Designing a minibinder for NAD(P)H-hydrate epimerase

The target, NAD(P)H-hydrate epimerase from Eubacteriales (possibly a single domain): MLKFVTCGQMKILERRANQAGLSYYQMMENAGTAAAEIICEKMPSSLAGMKVLLFCGKGNNGGDGFVVARKLMEQGAAITLALVDGRPVTKDAVTNFDLVKQKSQIIDMTKTDMPFVDVNGRQDLMVDAIYGTGFHGQLNCRAIRAASFINQFKGKIQIASLDIPSGLGGDAVRKSQVDLNAVRADYTITFHNKKPIHLQRFAKEYCGELFIVDIGIDEETLW

The starting 63-residue minibinder: SRRTERIKRRIRRLRRRLRDGEDLSAREFNDVFGAIQTTEDDDLTEELVRLLAQFQDQALARR

The two are predicted to dock like this:
């Protein structure tokens, strides 16, 4: 039906889906489950014993990241969570963080000047779950540190972004609107539909290969 | 080019239709989206995406 949705339109569709019985909690579960499936397909071998570093924001993109973490953990991955802006603050993100925190190494970037000293060994995968459709403007200092750390490993470690590479506004249509420090992913997994940023030629260097995953929203019924 | 000028004329028509409160049919929407997929000019792509987003906002607000 729709070929893309703006961030505002995505919010409206999510609200209508919730009102129709597909809860925000279930949409987050669906998002993280589908994203984890793509990640498993992209990895060169089984995840058993692999080290995964997830950078999670405090909002719902971080919540999707916690679901991904749980699903990869079920496949035997060793999980480290870098909380870029501290502990999650939205209901569903808190719930999903609580499900994984006891079995993950936690690095709270708000509580240390040396967040990456504790990363144990080479990571096999980095996941950018910092910001999604709610982001515009510029990365804060901690997000710049996270994005810069991720980008150092482009071409050396697989990098996946959830929804939108952090530093890109979902509605951005000009390169000048992108934070210079934005994450450069090998692939991006966006939920439900493309956003305007995903249509832009300049965005390819940040998004890499784009995957669009279903999270249960029936556009035909809800648009 | 001739292709570029056709796209520019389409943009001007879309702007007028949007100002007039007209909606796009599904076919018209898909035709414009097809132009986005094939246009190699970033400025034209940007404007077509912006216009389609505005038509989608207009349609969504009426429902």

The target site includes Leu2, Lys3, Phe4, Val173, Arg174 and Trp223 in loops, and Gln9, Ile12, Arg16, Pro196, Leu199 and Arg201 in helices. The binder faces it with its second and third helices and nearby loops. All structures and binding outcomes here are computed predictions, with no measurements behind them. Each design makes replacements in the incumbent, the best binder so far.

Evaluate glutamate 40 to aspartate, glutamate 46 to aspartate and arginine 63 to aspartate: better, worse or equivalent?

Result: A far worse predicted binder. In helix 3, Asp46 keeps the salt bridge to target Arg174. The shorter loop residues Asp40 and Asp63 largely lose their packing on target Arg201 and Trp223, respectively, which may explain the drop.

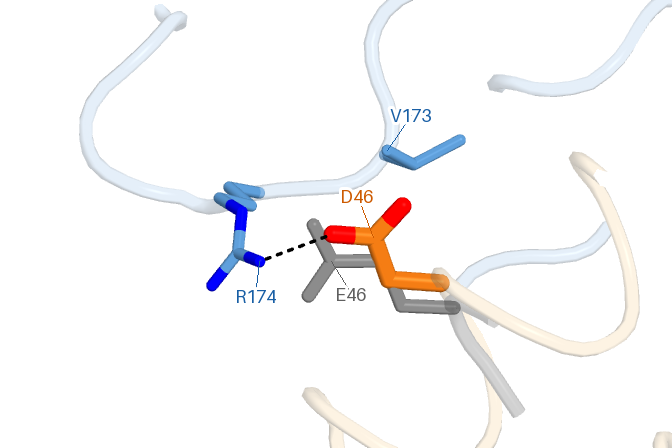
Glutamate 46 to aspartate beside target Val173 and Arg174, with the old side chain gray, the new one orange and target residues blue. Each close-up shows one of several predicted models, with close polar atoms joined by dashes; the text counts only contacts that most of the models share.

What is the net effect of threonine 39 to valine, glutamate 46 to arginine and valine 49 to isoleucine?

Result: Essentially no predicted effect, so the incumbent stays. Arg46 trades the salt bridge with target Arg174 for a like-charge pairing. In helix 3, Ile49 still packs on target Phe4 and Leu199 but loses Val173 and Pro196. Opposing effects could be cancelling.

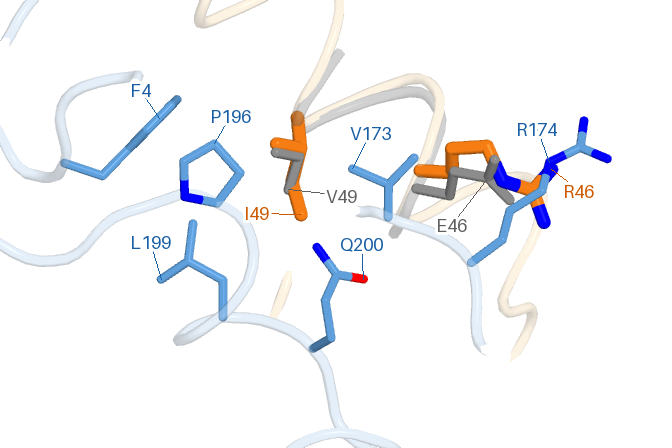
Valine 49 to isoleucine and glutamate 46 to arginine near target Phe4, Val173, Arg174 and Leu199.

How would you describe the impact of threonine 39 to valine alone?

Result: Negligible, by prediction. This loop residue hydrogen-bonds to target Arg201 through its backbone, which valine does too, so the hydroxyl appears dispensable.

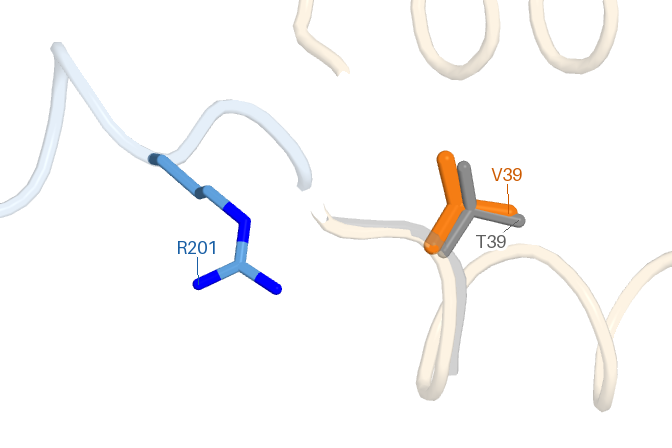
Threonine 39 to valine beside target Arg201.

Does alanine 53 to glutamate give better affinity than the incumbent has?

Result: No, about equal predicted affinity. This helix 3 position keeps its packing on target Phe4 but loses its backbone hydrogen bond to Gln9. The binder shifts, and new contacts from its Ile36 and Gln37 around target Leu199 perhaps offset those lost at Arg174, Pro196 and Arg201.

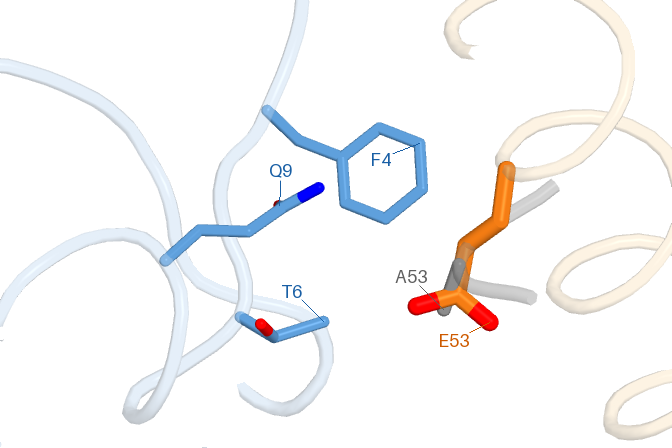
Alanine 53 to glutamate near target Phe4, Thr6 and Gln9.

True or false: aspartate 57 to serine with arginine 63 to valine would cost some binding.

Result: True, much predicted binding is lost. Ser57 in helix 3 keeps the hydrogen bond to target Gln9, and Val63 packs on target Leu222 as well as Trp223. The cost may lie elsewhere, as binder Thr39 lets go of target Arg201 and binder Gln56 of Trp223.

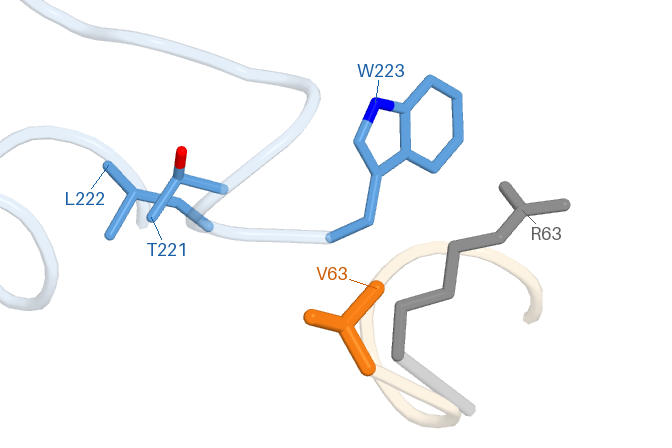
Arginine 63 to valine near target Leu222 and Trp223, with the binders superimposed.

Is binding diminished by phenylalanine 33 to leucine with glutamate 46 to methionine?

Result: Yes, predicted binding falls sharply, and the binder cannot be placed reliably. Phe33 in helix 2 packs on target Lys3, Phe4 and Leu199, a surface that leucine may cover less well than a ring. The salt bridge at 46 also goes, so neither replacement can be singled out.

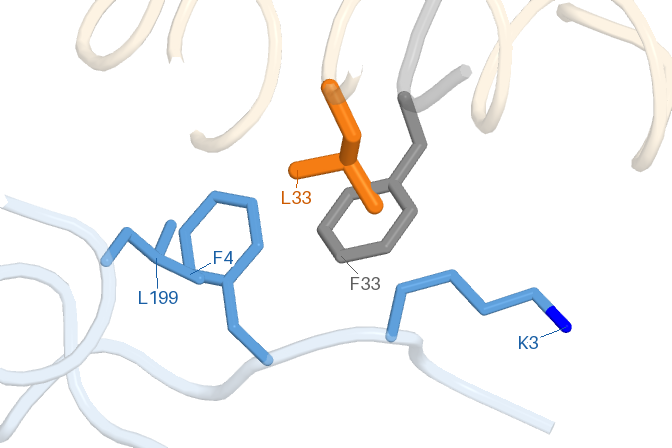
Phenylalanine 33 to leucine near target Lys3, Phe4 and Leu199.

Evaluate arginine 50 to lysine with aspartate 57 to glutamate: better, worse or equivalent?

Result: A far worse predicted binder, with no dependable pose. Both replacements conserve charge, and Arg50 in helix 3 only grazes target Val173 and Arg174. A longer acid at 57 might upset the hydrogen bond to target Gln9, but the cause is unclear.

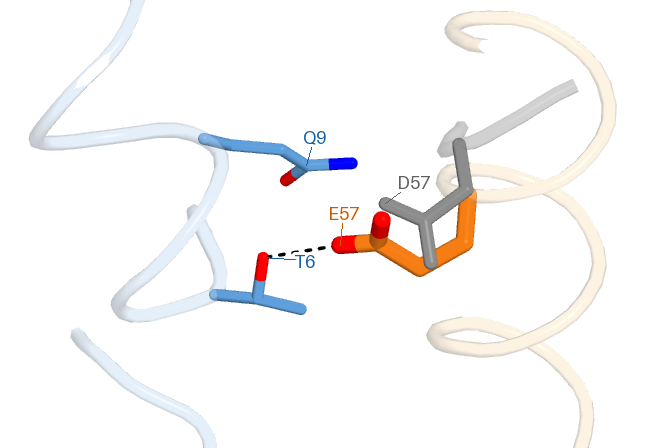
Aspartate 57 to glutamate near target Thr6 and Gln9.

What is the net effect of glutamate 46 to arginine alone?

Result: A net gain in predicted binding, making this the new incumbent. Packing on target Val173 and Arg174 persists, while the salt bridge gives way to neighbouring positive charges, so the contacts do not explain the gain. Since Val39 alone is neutral, Ile49 may have masked this benefit earlier.

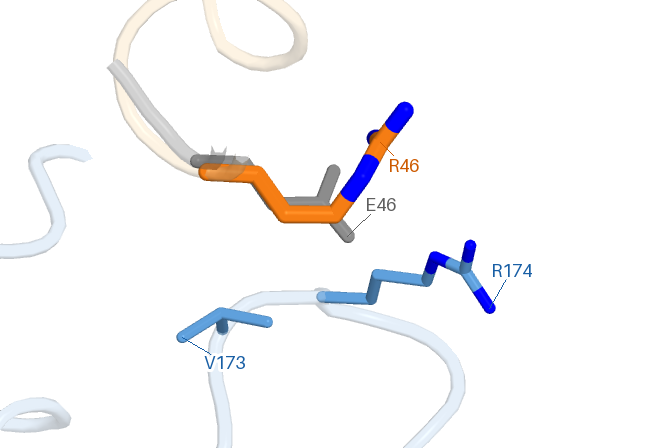
Glutamate 46 to arginine beside target Val173 and Arg174.

How would you describe the impact of asparagine 30 to serine with threonine 39 to valine?

Result: Negative, by prediction. Before and after, position 30 in helix 2 only brushes target Lys3, and position 39 scarcely reaches Arg201. The earlier tolerance of Val39 casts suspicion on Ser30, though the contacts show no cause.

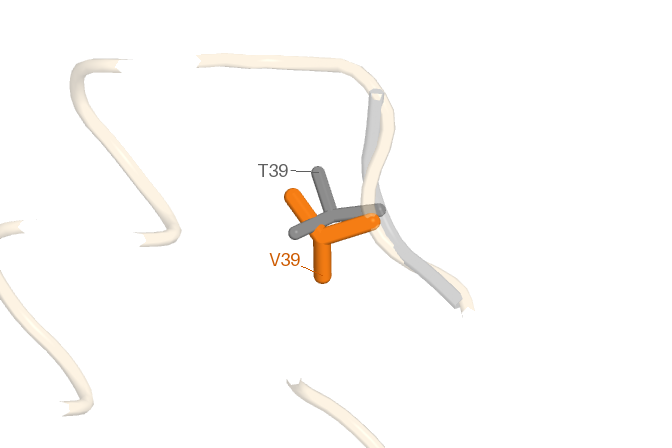
Threonine 39 to valine, with no target residue near enough to draw.

Do alanine 26 to glutamate, alanine 59 to phenylalanine and arginine 63 to histidine give better affinity?

Result: Yes, far better predicted affinity, and all three carry forward. In helix 3, Phe59 packs on target Trp223 where alanine made no lasting contact. His63 packs there too, without arginine's hydrogen bond to that residue's backbone, while Glu26 in helix 2 has no stable partner. Binder Leu60 exchanges packing on target Ile12 for Gln9 and gains a backbone hydrogen bond to Arg16. Aromatic packing is a plausible reason for the gain, but no replacement is tested alone.

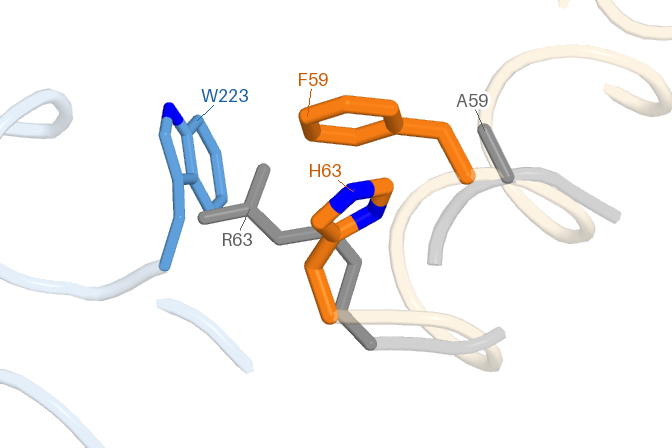
Arginine 63 to histidine and alanine 59 to phenylalanine beside target Trp223.

True or false: threonine 45 to arginine would cost some binding.

Result: False; predicted binding is about unchanged, and the incumbent stays. Thr45 in helix 3 hardly meets target Leu199 and Gln200, whereas arginine packs on Arg201, possibly paying for that with charge repulsion. At target Lys3, binder Asn30 gains a hydrogen bond and Phe29 loses its packing; binder Val49 also leaves Leu199.

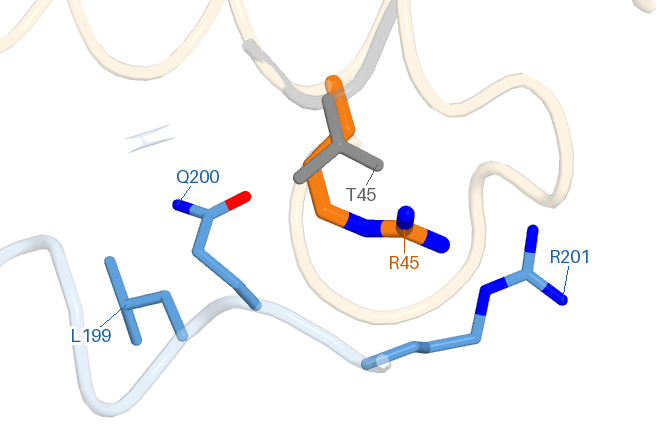
Threonine 45 to arginine near target Leu199, Gln200 and Arg201.

Is binding diminished by aspartate 57 to proline with leucine 60 to aspartate?

Result: Yes, greatly in the prediction, and the pose becomes uncertain. Proline cannot make aspartate's hydrogen bond to target Gln9 and may kink helix 3. Asp60 puts a charge where leucine packs on target Gln9 and Trp223. Either could be responsible.

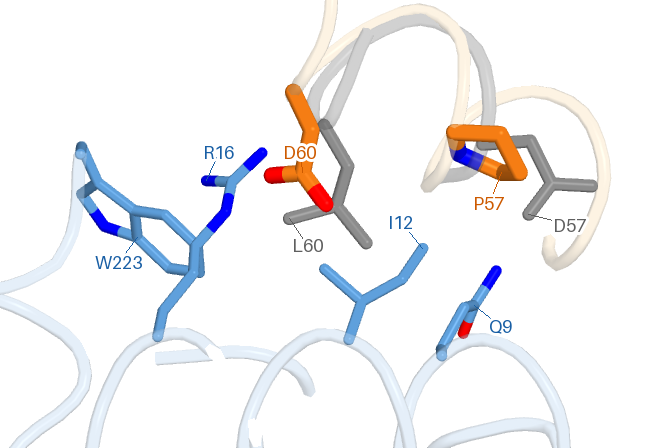
Leucine 60 to aspartate and aspartate 57 to proline, overlaid on the earlier pose near target Gln9, Ile12, Arg16 and Trp223.

Evaluate valine 49 to alanine: better, worse or equivalent?

Result: A far worse predicted binder, lacking any trustworthy placement. Valine sits against target Phe4, Pro196 and Leu199, and alanine is probably too small to fill that hydrophobic patch.

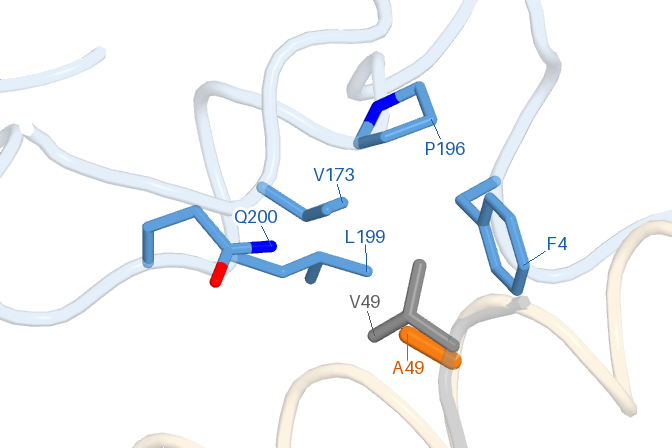
Valine 49 to alanine, overlaid on the earlier pose near target Phe4, Pro196 and Leu199.

What is the net effect of leucine 52 to threonine with alanine 53 to asparagine?

Result: A large net loss in predicted binding. Both original helix 3 residues pack on target Phe4; their polar replacements merely skim target Met1, Leu2 and Lys3 in a different pose. Losing the nonpolar cover on Phe4 is a likely cause, though Glu53 shows that a polar residue at 53 can be tolerated.

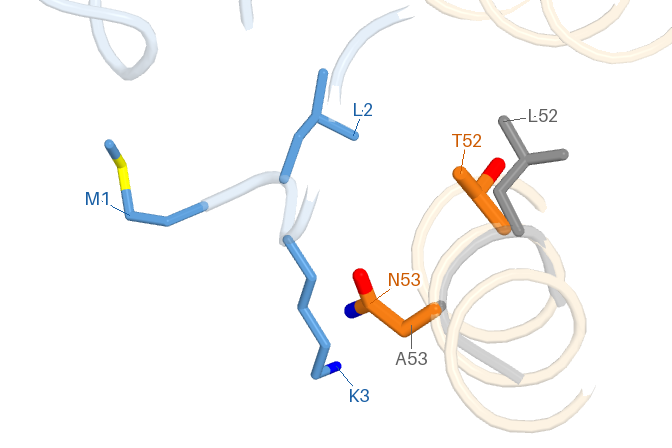
Alanine 53 to asparagine and leucine 52 to threonine near target Met1, Leu2 and Lys3, with the binders superimposed.

How would you describe the impact of phenylalanine 33 to tyrosine, arginine 46 to threonine and glutamine 56 to arginine?

Result: Strongly negative by prediction, with no settled pose. Gln56 in helix 3 packs on target Leu2 and hydrogen-bonds to Gln9 and the Phe4 backbone, an arrangement the longer, charged arginine may not reproduce. The beneficial Arg46 also goes and the ring at 33 gains a hydroxyl, so the blame cannot be assigned.

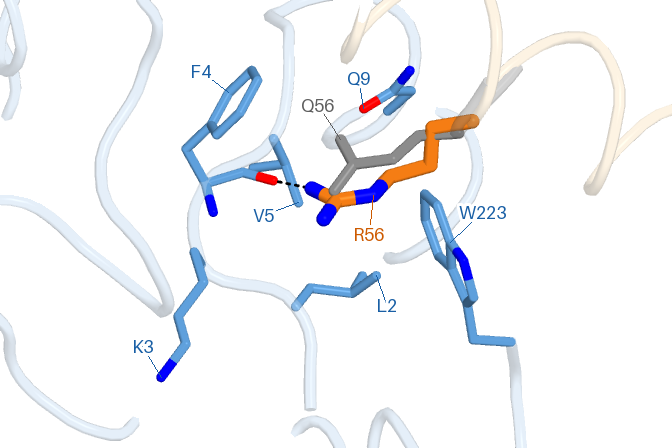
Glutamine 56 to arginine near target Leu2, Phe4 and Gln9.

Does phenylalanine 29 to lysine with phenylalanine 33 to tyrosine give better affinity?

Result: Yes, better predicted affinity, and both are kept. In helix 2, Lys29 still packs on target Lys3, and Tyr33 on Lys3, Phe4 and Leu199. Target Lys3 also gains a salt bridge from binder Glu26, a hydrogen bond from Asn30 and packing from Leu52, which may explain the improvement. Tyr33 therefore seems an unlikely sole cause of the previous loss.

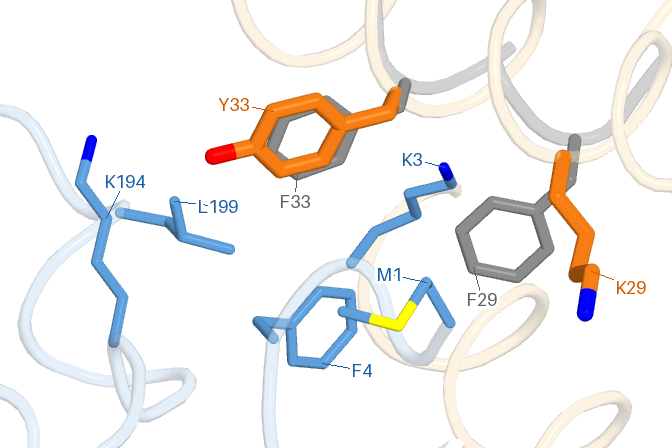
Phenylalanine 33 to tyrosine and phenylalanine 29 to lysine near target Lys3, Phe4 and Leu199.

The best design overall carries Glu26, Lys29, Tyr33, Arg46, Phe59 and His63, and is predicted to bind far better than the start, with a confidently modelled interface: SRRTERIKRRIRRLRRRLRDGEDLSEREKNDVYGAIQTTEDDDLTRELVRLLAQFQDQFLARH

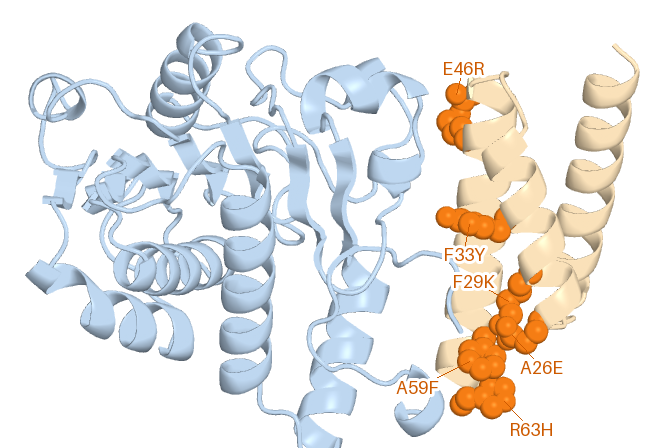
The final complex, with the target pale blue, the binder pale orange and side chains that differ from the start as orange spheres.

What does this target want from a binder? The predictions favor close nonpolar packing around target Phe4, Pro196 and Leu199, supplied by valine at 49, leucine at 52, a small residue such as alanine at 53 and an aromatic ring at 33. They favor hydrogen bonds from binder Gln56 and Asp57 to target Gln9, and from Gln56 to the backbone of Lys3 and Phe4. The best design also covers target Trp223 with Phe59 and Leu60 and offers Lys3 the polar partners Glu26 and Asn30. At binder position 46, arginine is preferred to glutamate despite target Arg174 nearby.

The clearest thing to avoid is shrinking binder Val49 to alanine. On the weaker evidence of combined replacements, the predictions also disfavor losing the ring at 33, a polar residue at 52, arginine at 56, proline in helix 3 and aspartate at 60 or 63.